The target is a DUF6299 domain-containing protein.

Target sequence: MRVRSAALTATAGAALLLLAAPAAPAAPGDARLVAESVTVDPVGRIAADGGVTLSGTYRCTGGSGPVFVSSTVSQGDPSVRYGVGGTRAVCDGLEHRWVNTGTPDTVVLEPGAARVEATLMELRPMGIVPLPSFHARQAQDVTLTAS

Starting nanobody (VHH) sequence: EVQLVESGGGLVQPGGSLRLSCAASGFTFSLYAMSWVRQAPGKGLEWIGRINSKGSTKYNPSLKSLVTISRDNSKNTLYLQMNSLRAEDTATYYCARDLSIGKVSEELAFAFLDYWGQGTTVTVSS

Predicted complex (target, then binder):
Amino acid sequence: MRVRSAALTATAGAALLLLAAPAAPAAPGDARLVAESVTVDPVGRIAADGGVTLSGTYRCTGGSGPVFVSSTVSQGDPSVRYGVGGTRAVCDGLEHRWVNTGTPDTVVLEPGAARVEATLMELRPMGIVPLPSFHARQAQDVTLTAS
Amino acid sequence: EVQLVESGGGLVQPGGSLRLSCAASGFTFSLYAMSWVRQAPGKGLEWIGRINSKGSTKYNPSLKSLVTISRDNSKNTLYLQMNSLRAEDTATYYCARDLSIGKVSEELAFAFLDYWGQGTTVTVSS
């Protein structure tokens, strides 16, 4: 009784791992593929007081320091970006939602088209210049809707 | 390219005062909040405080009595005044551009610091 098809299928699975090695390629084995991601919902909210609410999903695995979902929004001049809130990420390999809220102090954002970038950002506690390490990012066109 | 260059570090006696400067270029400085951060030898990062584009400040409560953050938008320069310095204030001091647009908890103070200077070292000898 020989099931040689199963062994060949496993070999093909290993080849798929080589094709699916994105920004964080796993070491050996097919169970080592860890997909980190962040998404931005295409609709955001802007309140009467100017407060902006952005949201989306994320997935991460732990690193050596705290991980945050940060978001920025721009409207009009893409070289001027505004940070909107921050969420401490739970990096357990499962999908979670993030919701960030912030009110501009120097710019009037308004309902309509905007560009949002979300990042999964780790702050590593190193003795060198303390730079963020980016686990994932997505830029997304977003409609800001009055709320 | 965003550039942030800190200066004014050096040796200071306990009880002394020191003013650090951060020269900014490569962006419209007057539109951004700015933060100061420090790292003592062998320690983690400590957020000092933030000043928004209009000059409103928020400080780490444990450091509030020691520091004053100010800015001169006409000179693209951020300042940190430190008074009554102690040996434990020996650290490398960094300025950083801060993208935040509202209140940010102390835990999340680092979430929006997208560009950092190389730092300037302050040594308080005792």

All structures and binding changes here are computational predictions, not experimental observations.

What do p.Tyr32Met and p.Asn52Phe do to the starting binder? Tyr32 in CDR1 hydrogen-bonds to the target's Ser79 backbone, and Asn52 in CDR2 to target Asp105. Computed binding stays about level, so the start remains the current lead. Both replacements only graze the target, but the pose shifts and binder Ser53 bonds to target Asp105 and Thr106, perhaps compensating.

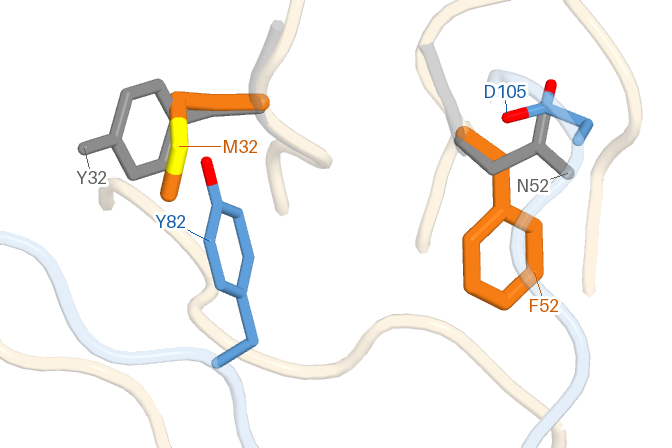
Edits p.Tyr32Met and p.Asn52Phe near target Tyr82 and Asp105, with the old binder overlaid on the new pose (old side chains gray, new orange, target blue). Only one of the repeated predictions is pictured each time, with dashes for its possible hydrogen bonds; only those that persist from model to model count as bonds in the text.

How about p.Leu99Arg with p.Phe112Leu, both in CDR3? Leu99 shares a backbone hydrogen bond with target Gly83, and Phe112 covers target Ser70 and Gly83 through Gly85. This design is predicted to bind far worse. It cannot be placed reliably, so no contacts reveal which edit is responsible.

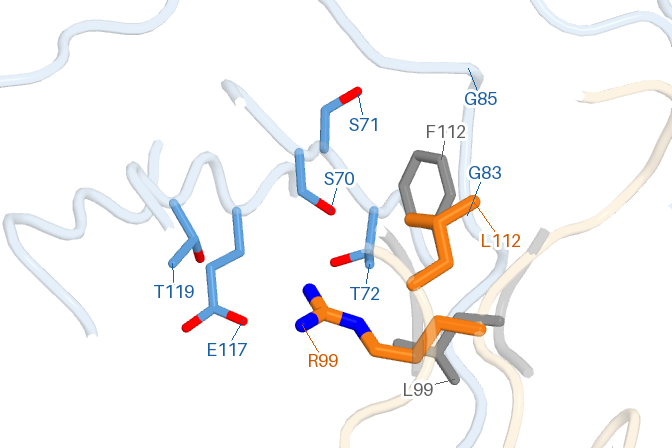
Edits p.Leu99Arg and p.Phe112Leu near target Ser70, Thr72, Gly83 and Gly85.

What if CDR3 takes p.Ile101His and p.Phe110Met? Ile101 nestles among target Tyr82, Gly83, Val84, Gly102 and Pro104, while Phe110 meets target Leu123. The pair is predicted to be tolerated, without gain, and is not kept. Met110 retains its contact, and His101 touches fewer residues but still hydrogen-bonds to target Gly83, which may suffice.

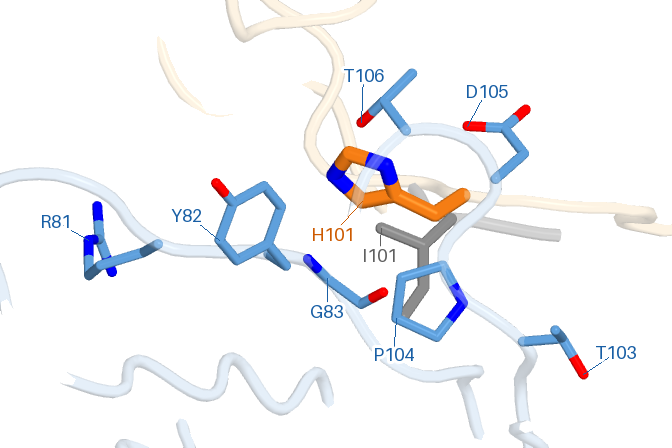
Edit p.Ile101His near target Tyr82, Gly83 and Pro104.

How do p.Ser53Thr and p.Ile101Met fare? Ser53 in CDR2 brushes target Thr106, and Ile101 occupies the patch around target Val84. Computed binding goes up, making this the current lead. Thr53 remains peripheral, while Met101 reaches target Leu109 and adds a backbone bond to target Asp105. Its longer, flexible side chain plausibly suits this nonpolar patch, though neither edit is tested alone.

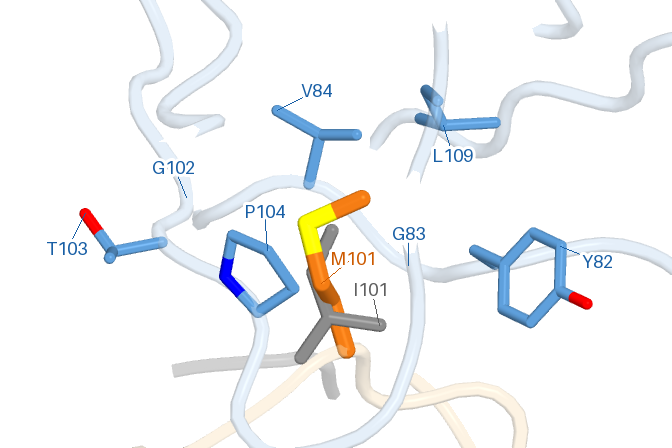
Edit p.Ile101Met near target Tyr82, Val84, Pro104 and Leu109.

What follows from p.Leu99Thr and p.Met101Leu? Both old residues bond to the target's Gly83 backbone, and Met101 also fills the nonpolar patch. The design is predicted to bind worse. The Gly83 bonds survive, but Leu101, while gaining target Val52, loses Val84, Leu109 and the Asp105 bond. That looser fit may matter, as may Thr99.

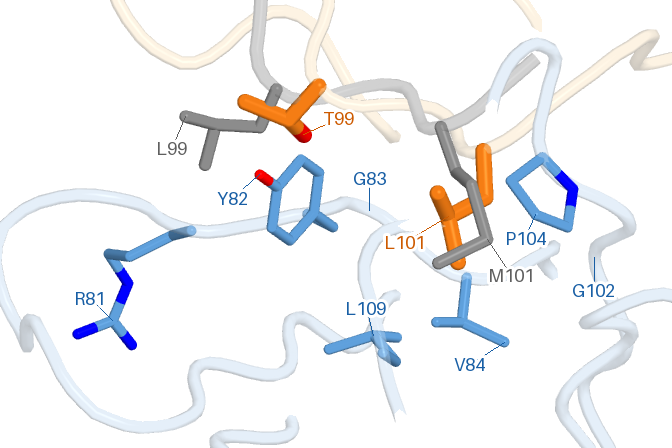
Edits p.Leu99Thr and p.Met101Leu near target Arg81, Gly83, Val84 and Leu109.

What does p.Leu99Glu do alone? Leu99's steady contact is its backbone bond to target Gly83. Computed binding goes down. Glu99 keeps that bond and even adds a salt bridge to target Arg81, which perhaps cannot repay the cost of drawing a charge out of water.

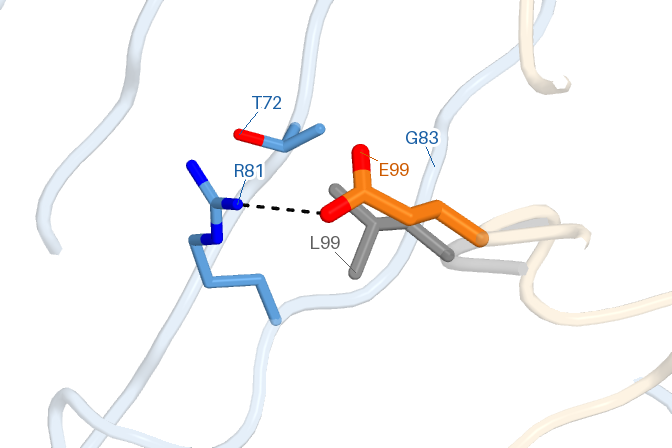
Edit p.Leu99Glu near target Thr72, Arg81 and Gly83.

And p.Leu99Val, which keeps this partner of target Gly83 nonpolar? The edit is predicted to be damaging. The Gly83 bond holds and binder Ala111 gains target Phe68, but binder Met101 loses its bond to target Asp105. Valine branches closer to the backbone, so leucine's shape may help position the loop.

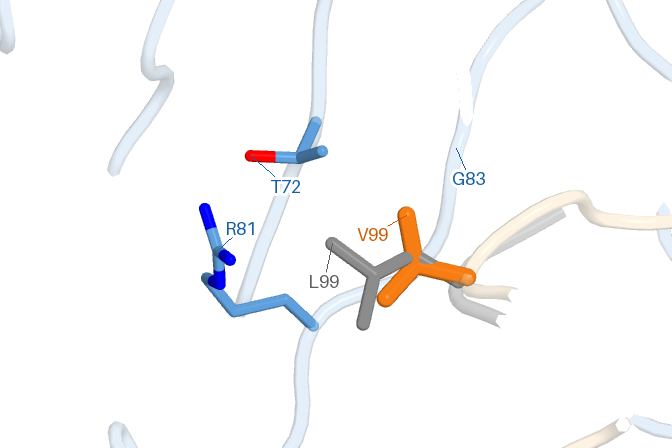
Edit p.Leu99Val near target Thr72, Arg81 and Gly83.

What happens next door with p.Ser100Lys? Ser100 only skims target Gly83. The design is predicted to bind worse. Lys100 finds no lasting partner, although binder Phe112 gains target Gly86. The contacts offer no clear explanation.

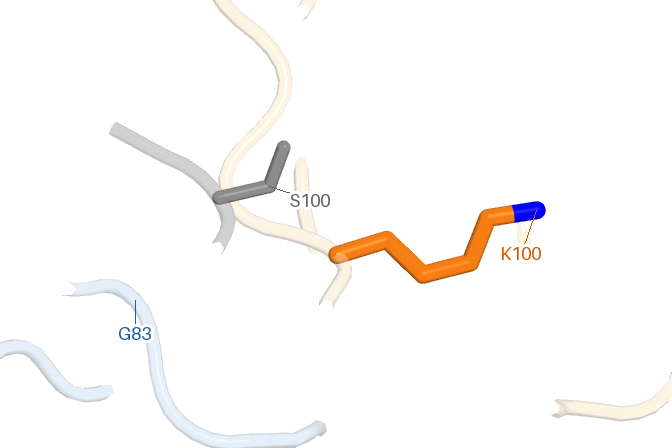
Edit p.Ser100Lys near target Gly83.

How does CDR3 respond to p.Met101Phe and p.Gly102Ser? Met101 lies in the nonpolar patch, and binder Gly102 lightly touches target Thr103 and Asp105. Computed binding goes down. Phe101 keeps methionine's contacts and adds target Val52, while Ser102 stays marginal. Lost contacts are not the explanation, but ring bulk or the loss of glycine's flexibility might be.

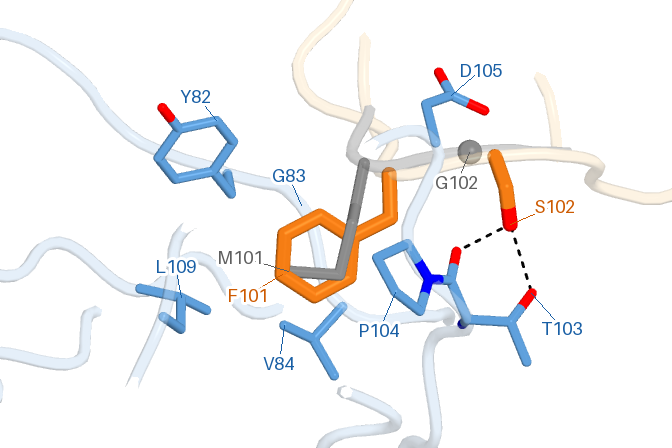
Edits p.Met101Phe and p.Gly102Ser near target Tyr82, Val84, Pro104 and Asp105.

What about p.Gly102Asn with p.Glu107Ile? Binder Gly102 borders target Thr103 and Asp105, while Glu107, further along CDR3, leans on target Phe68 and forms a salt bridge with Arg88. The pair is predicted to be damaging. The pose shifts, Asn102 makes only glancing contacts, and Ile107 keeps Phe68 without the bridge. Either edit could be responsible.

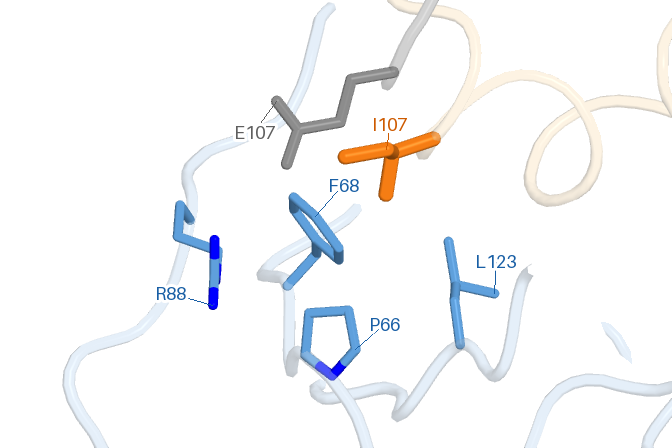
Edit p.Glu107Ile near target Phe68, Arg88 and Leu123.

Where do p.Tyr32His and p.Arg97Tyr take the design? Tyr32 bonds to the target's Ser79 backbone, while Arg97, at the base of CDR3, has no stable target contact. It is predicted to bind worse. In a shifted pose, His32 rests against target Tyr82, Tyr97 grazes target Arg81, and binder Lys54 leaves target Thr106. The new packing may not cover the losses.

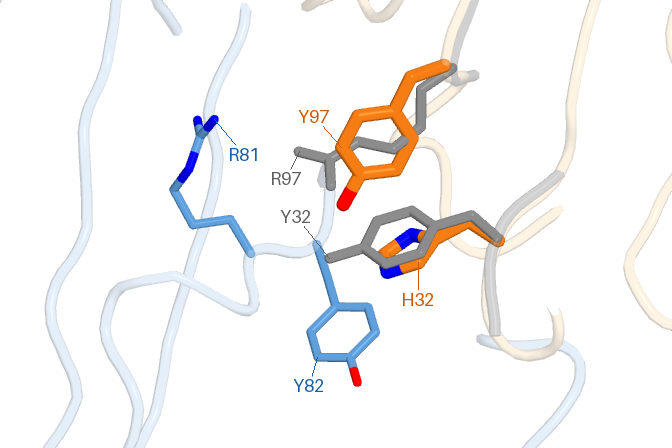
Edits p.Tyr32His and p.Arg97Tyr near target Arg81 and Tyr82, with the old binder overlaid on the new pose.

What comes of p.Glu106Val with p.Phe112Leu? Glu106 in CDR3 has no consistent target partner, and Phe112 now lies over target Gly83 and Gly85. The pair is predicted to be advantageous and joins the current lead. Val106 stays unengaged and Leu112 keeps both glycine contacts. Binder Ala111 gains target Phe68 and a backbone hydrogen bond to target Ser70, while binder Glu107 loses target Phe68 and Arg88. The smaller leucine may let the loop settle closer, though Val106 could contribute. In hindsight, p.Leu99Arg looks the likelier culprit in the earlier pairing with p.Phe112Leu.

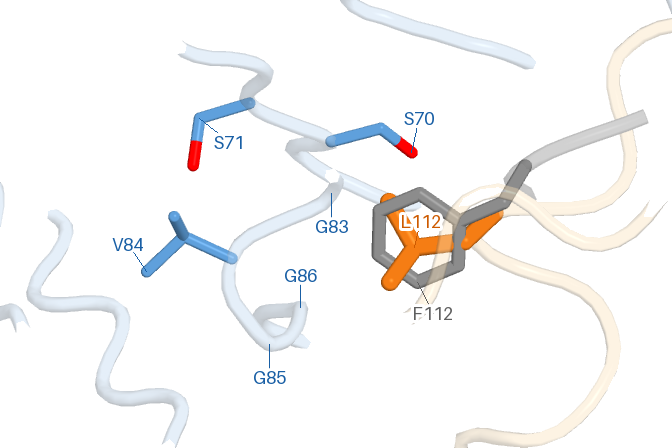
Edit p.Phe112Leu near target Ser70, Gly83, Val84 and Gly85.

What does p.Gly102Leu do by itself? This binder glycine just brushes target Thr103, Pro104 and Asp105. Computed binding goes down sharply. Leu102 only grazes Thr103, and despite some gains elsewhere, binder Met101 loses target Val52 and Leu109, and binder Leu108 loses target Gly86. Glycine probably permits a loop shape that side chains disturb, consistent with the serine and asparagine designs.

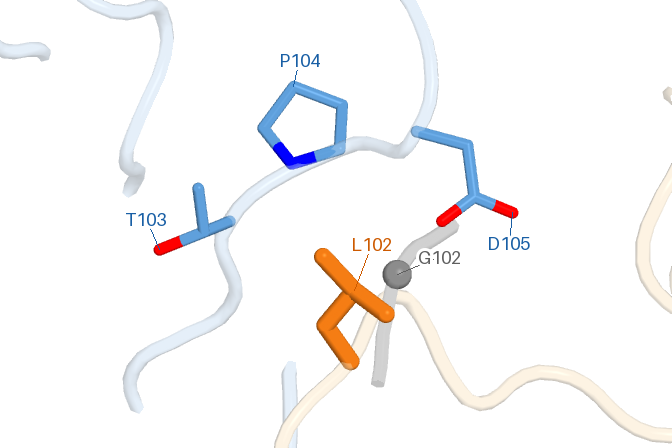
Edit p.Gly102Leu near target Thr103, Pro104 and Asp105.

How does the neighboring p.Lys103Phe fare? Lys103 makes only faint contact with target Thr103. The design is predicted to bind better and becomes the current lead. Phe103 merely skims target Asp105, so direct contacts do not explain the gain.

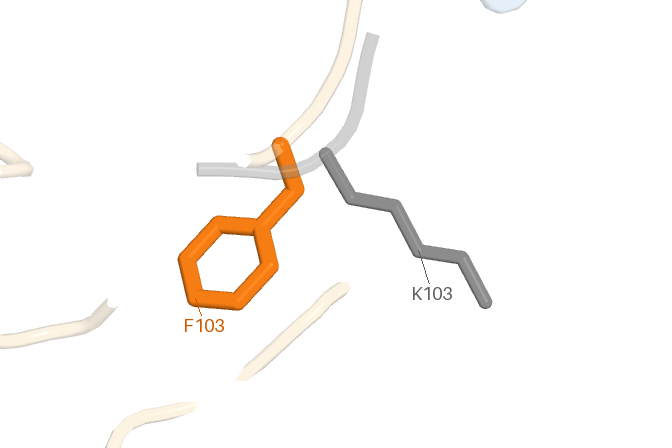
Edit p.Lys103Phe, with no target residue close enough to draw.

What if p.Leu108Tyr and p.Leu112Tyr come together in CDR3? Leu108 sits against target Phe68, Gly86 and Thr87, and Leu112 against target Gly83 through Gly85. Computed binding goes down. Tyr108 keeps its partners and Tyr112 adds hydrogen bonds to the target backbone, but the pose shifts. Binder Ala111 loses its bond to target Ser70, Phe110 leaves target Phe68, and framework Tyr94 leaves target Pro130. The larger rings may displace their neighbors.

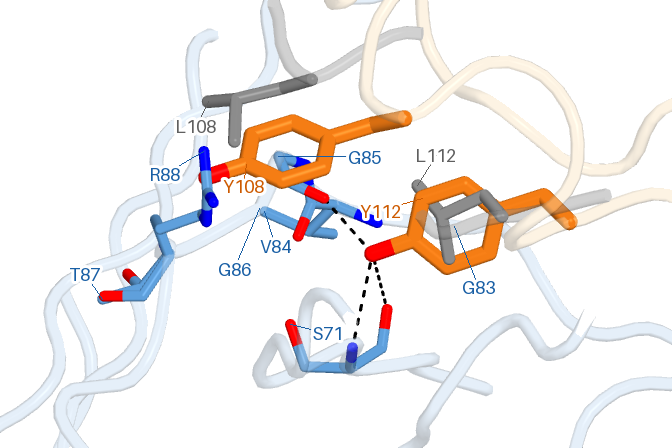
Edits p.Leu108Tyr and p.Leu112Tyr near target Ser71 and Gly83 through Arg88.

What is the effect of p.Leu99Gly with p.Glu107Tyr? Leu99 bonds to the target's Gly83 backbone, while Glu107 now scarcely reaches target Phe68. The design is predicted to bind far worse, and no dependable arrangement emerges. Glycine may loosen the loop, in keeping with the other replacements of Leu99, but Tyr107 cannot be cleared.

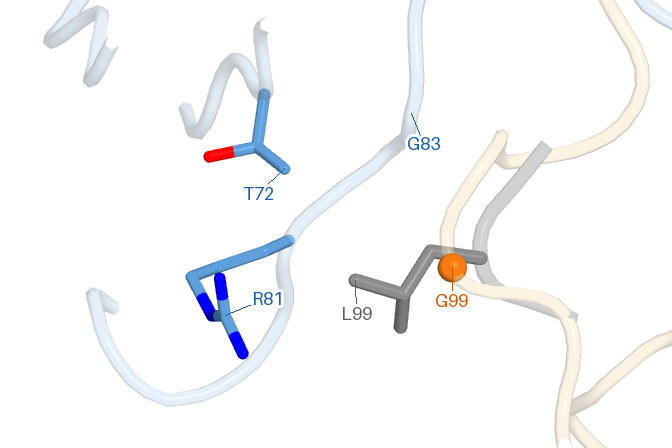
Edit p.Leu99Gly near target Thr72, Arg81 and Gly83, overlaid on the earlier design's pose.

How about p.Ala111Arg and p.Leu113Tyr, late in CDR3? Ala111 touches target Phe68 and bonds to Ser70, while Leu113 brushes target Pro132. The pair is predicted to be severely damaging. The binder's placement is too uncertain to read contacts, though arginine may not fit where alanine sits.

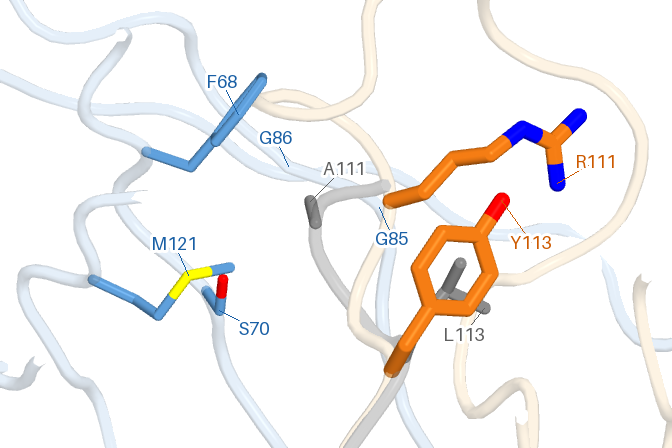
Edits p.Ala111Arg and p.Leu113Tyr near target Phe68, Ser70 and Met121, overlaid on the earlier design's pose.

What does p.Leu108His change? Leu108 covers target Phe68, Gly86 and Thr87. Computed binding goes down steeply. His108 keeps Phe68 and hydrogen-bonds to the Gly86 backbone but loses Thr87, and binder Met101 slips off target Val84. This spot seems to prefer an aliphatic side chain to a polar ring, which also fits the tyrosine design.

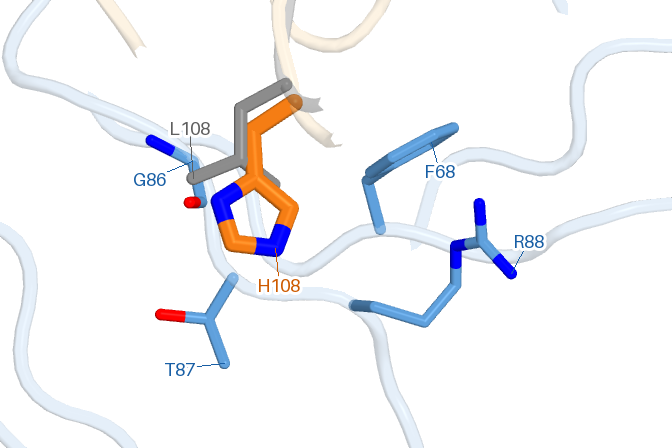
Edit p.Leu108His near target Phe68, Gly86, Thr87 and Arg88.

The best design overall carries p.Ser53Thr, p.Ile101Met, p.Lys103Phe, p.Glu106Val and p.Phe112Leu, and is predicted to bind far better than the start, with a confidently modelled interface.

Final sequence: EVQLVESGGGLVQPGGSLRLSCAASGFTFSLYAMSWVRQAPGKGLEWIGRINTKGSTKYNPSLKSLVTISRDNSKNTLYLQMNSLRAEDTATYYCARDLSMGFVSVELAFALLDYWGQGTTVTVSS

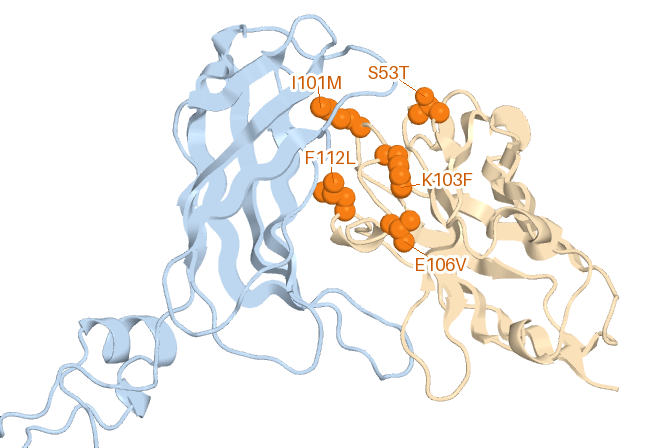
The final complex, with the target pale blue, the binder pale orange and side chains that differ from the start as orange spheres.

For this target, the predictions favor a largely nonpolar CDR3 that hydrogen-bonds through its backbone: Leu99 and Met101 to target Gly83, Met101 to target Asp105, and Ala111 to target Ser70. They favor flexible methionine at binder position 101, among target Val52, Tyr82, Val84 and Pro104, and leucines at 108 and 112 along the target's glycine-rich stretch from Gly83 to Thr87. The binder's small Ala111 and aromatic Phe110 meet target Phe68. Leucine at 99, glycine at 102 and phenylalanine at 103 are also preferred, possibly for loop shape. Around this core, framework Leu45, Tyr94 and Trp116 gather on target Pro130, and CDR2 Arg50 forms a salt bridge with target Asp105.

The predictions disfavor replacing binder Leu99 or Gly102, lysine at 100, histidine at 108 and, on the evidence of paired edits only, bulky residues at 111 to 113. An extra salt bridge or hydrogen bond is not reason enough to keep an edit, since several designs gain one while computed binding goes down.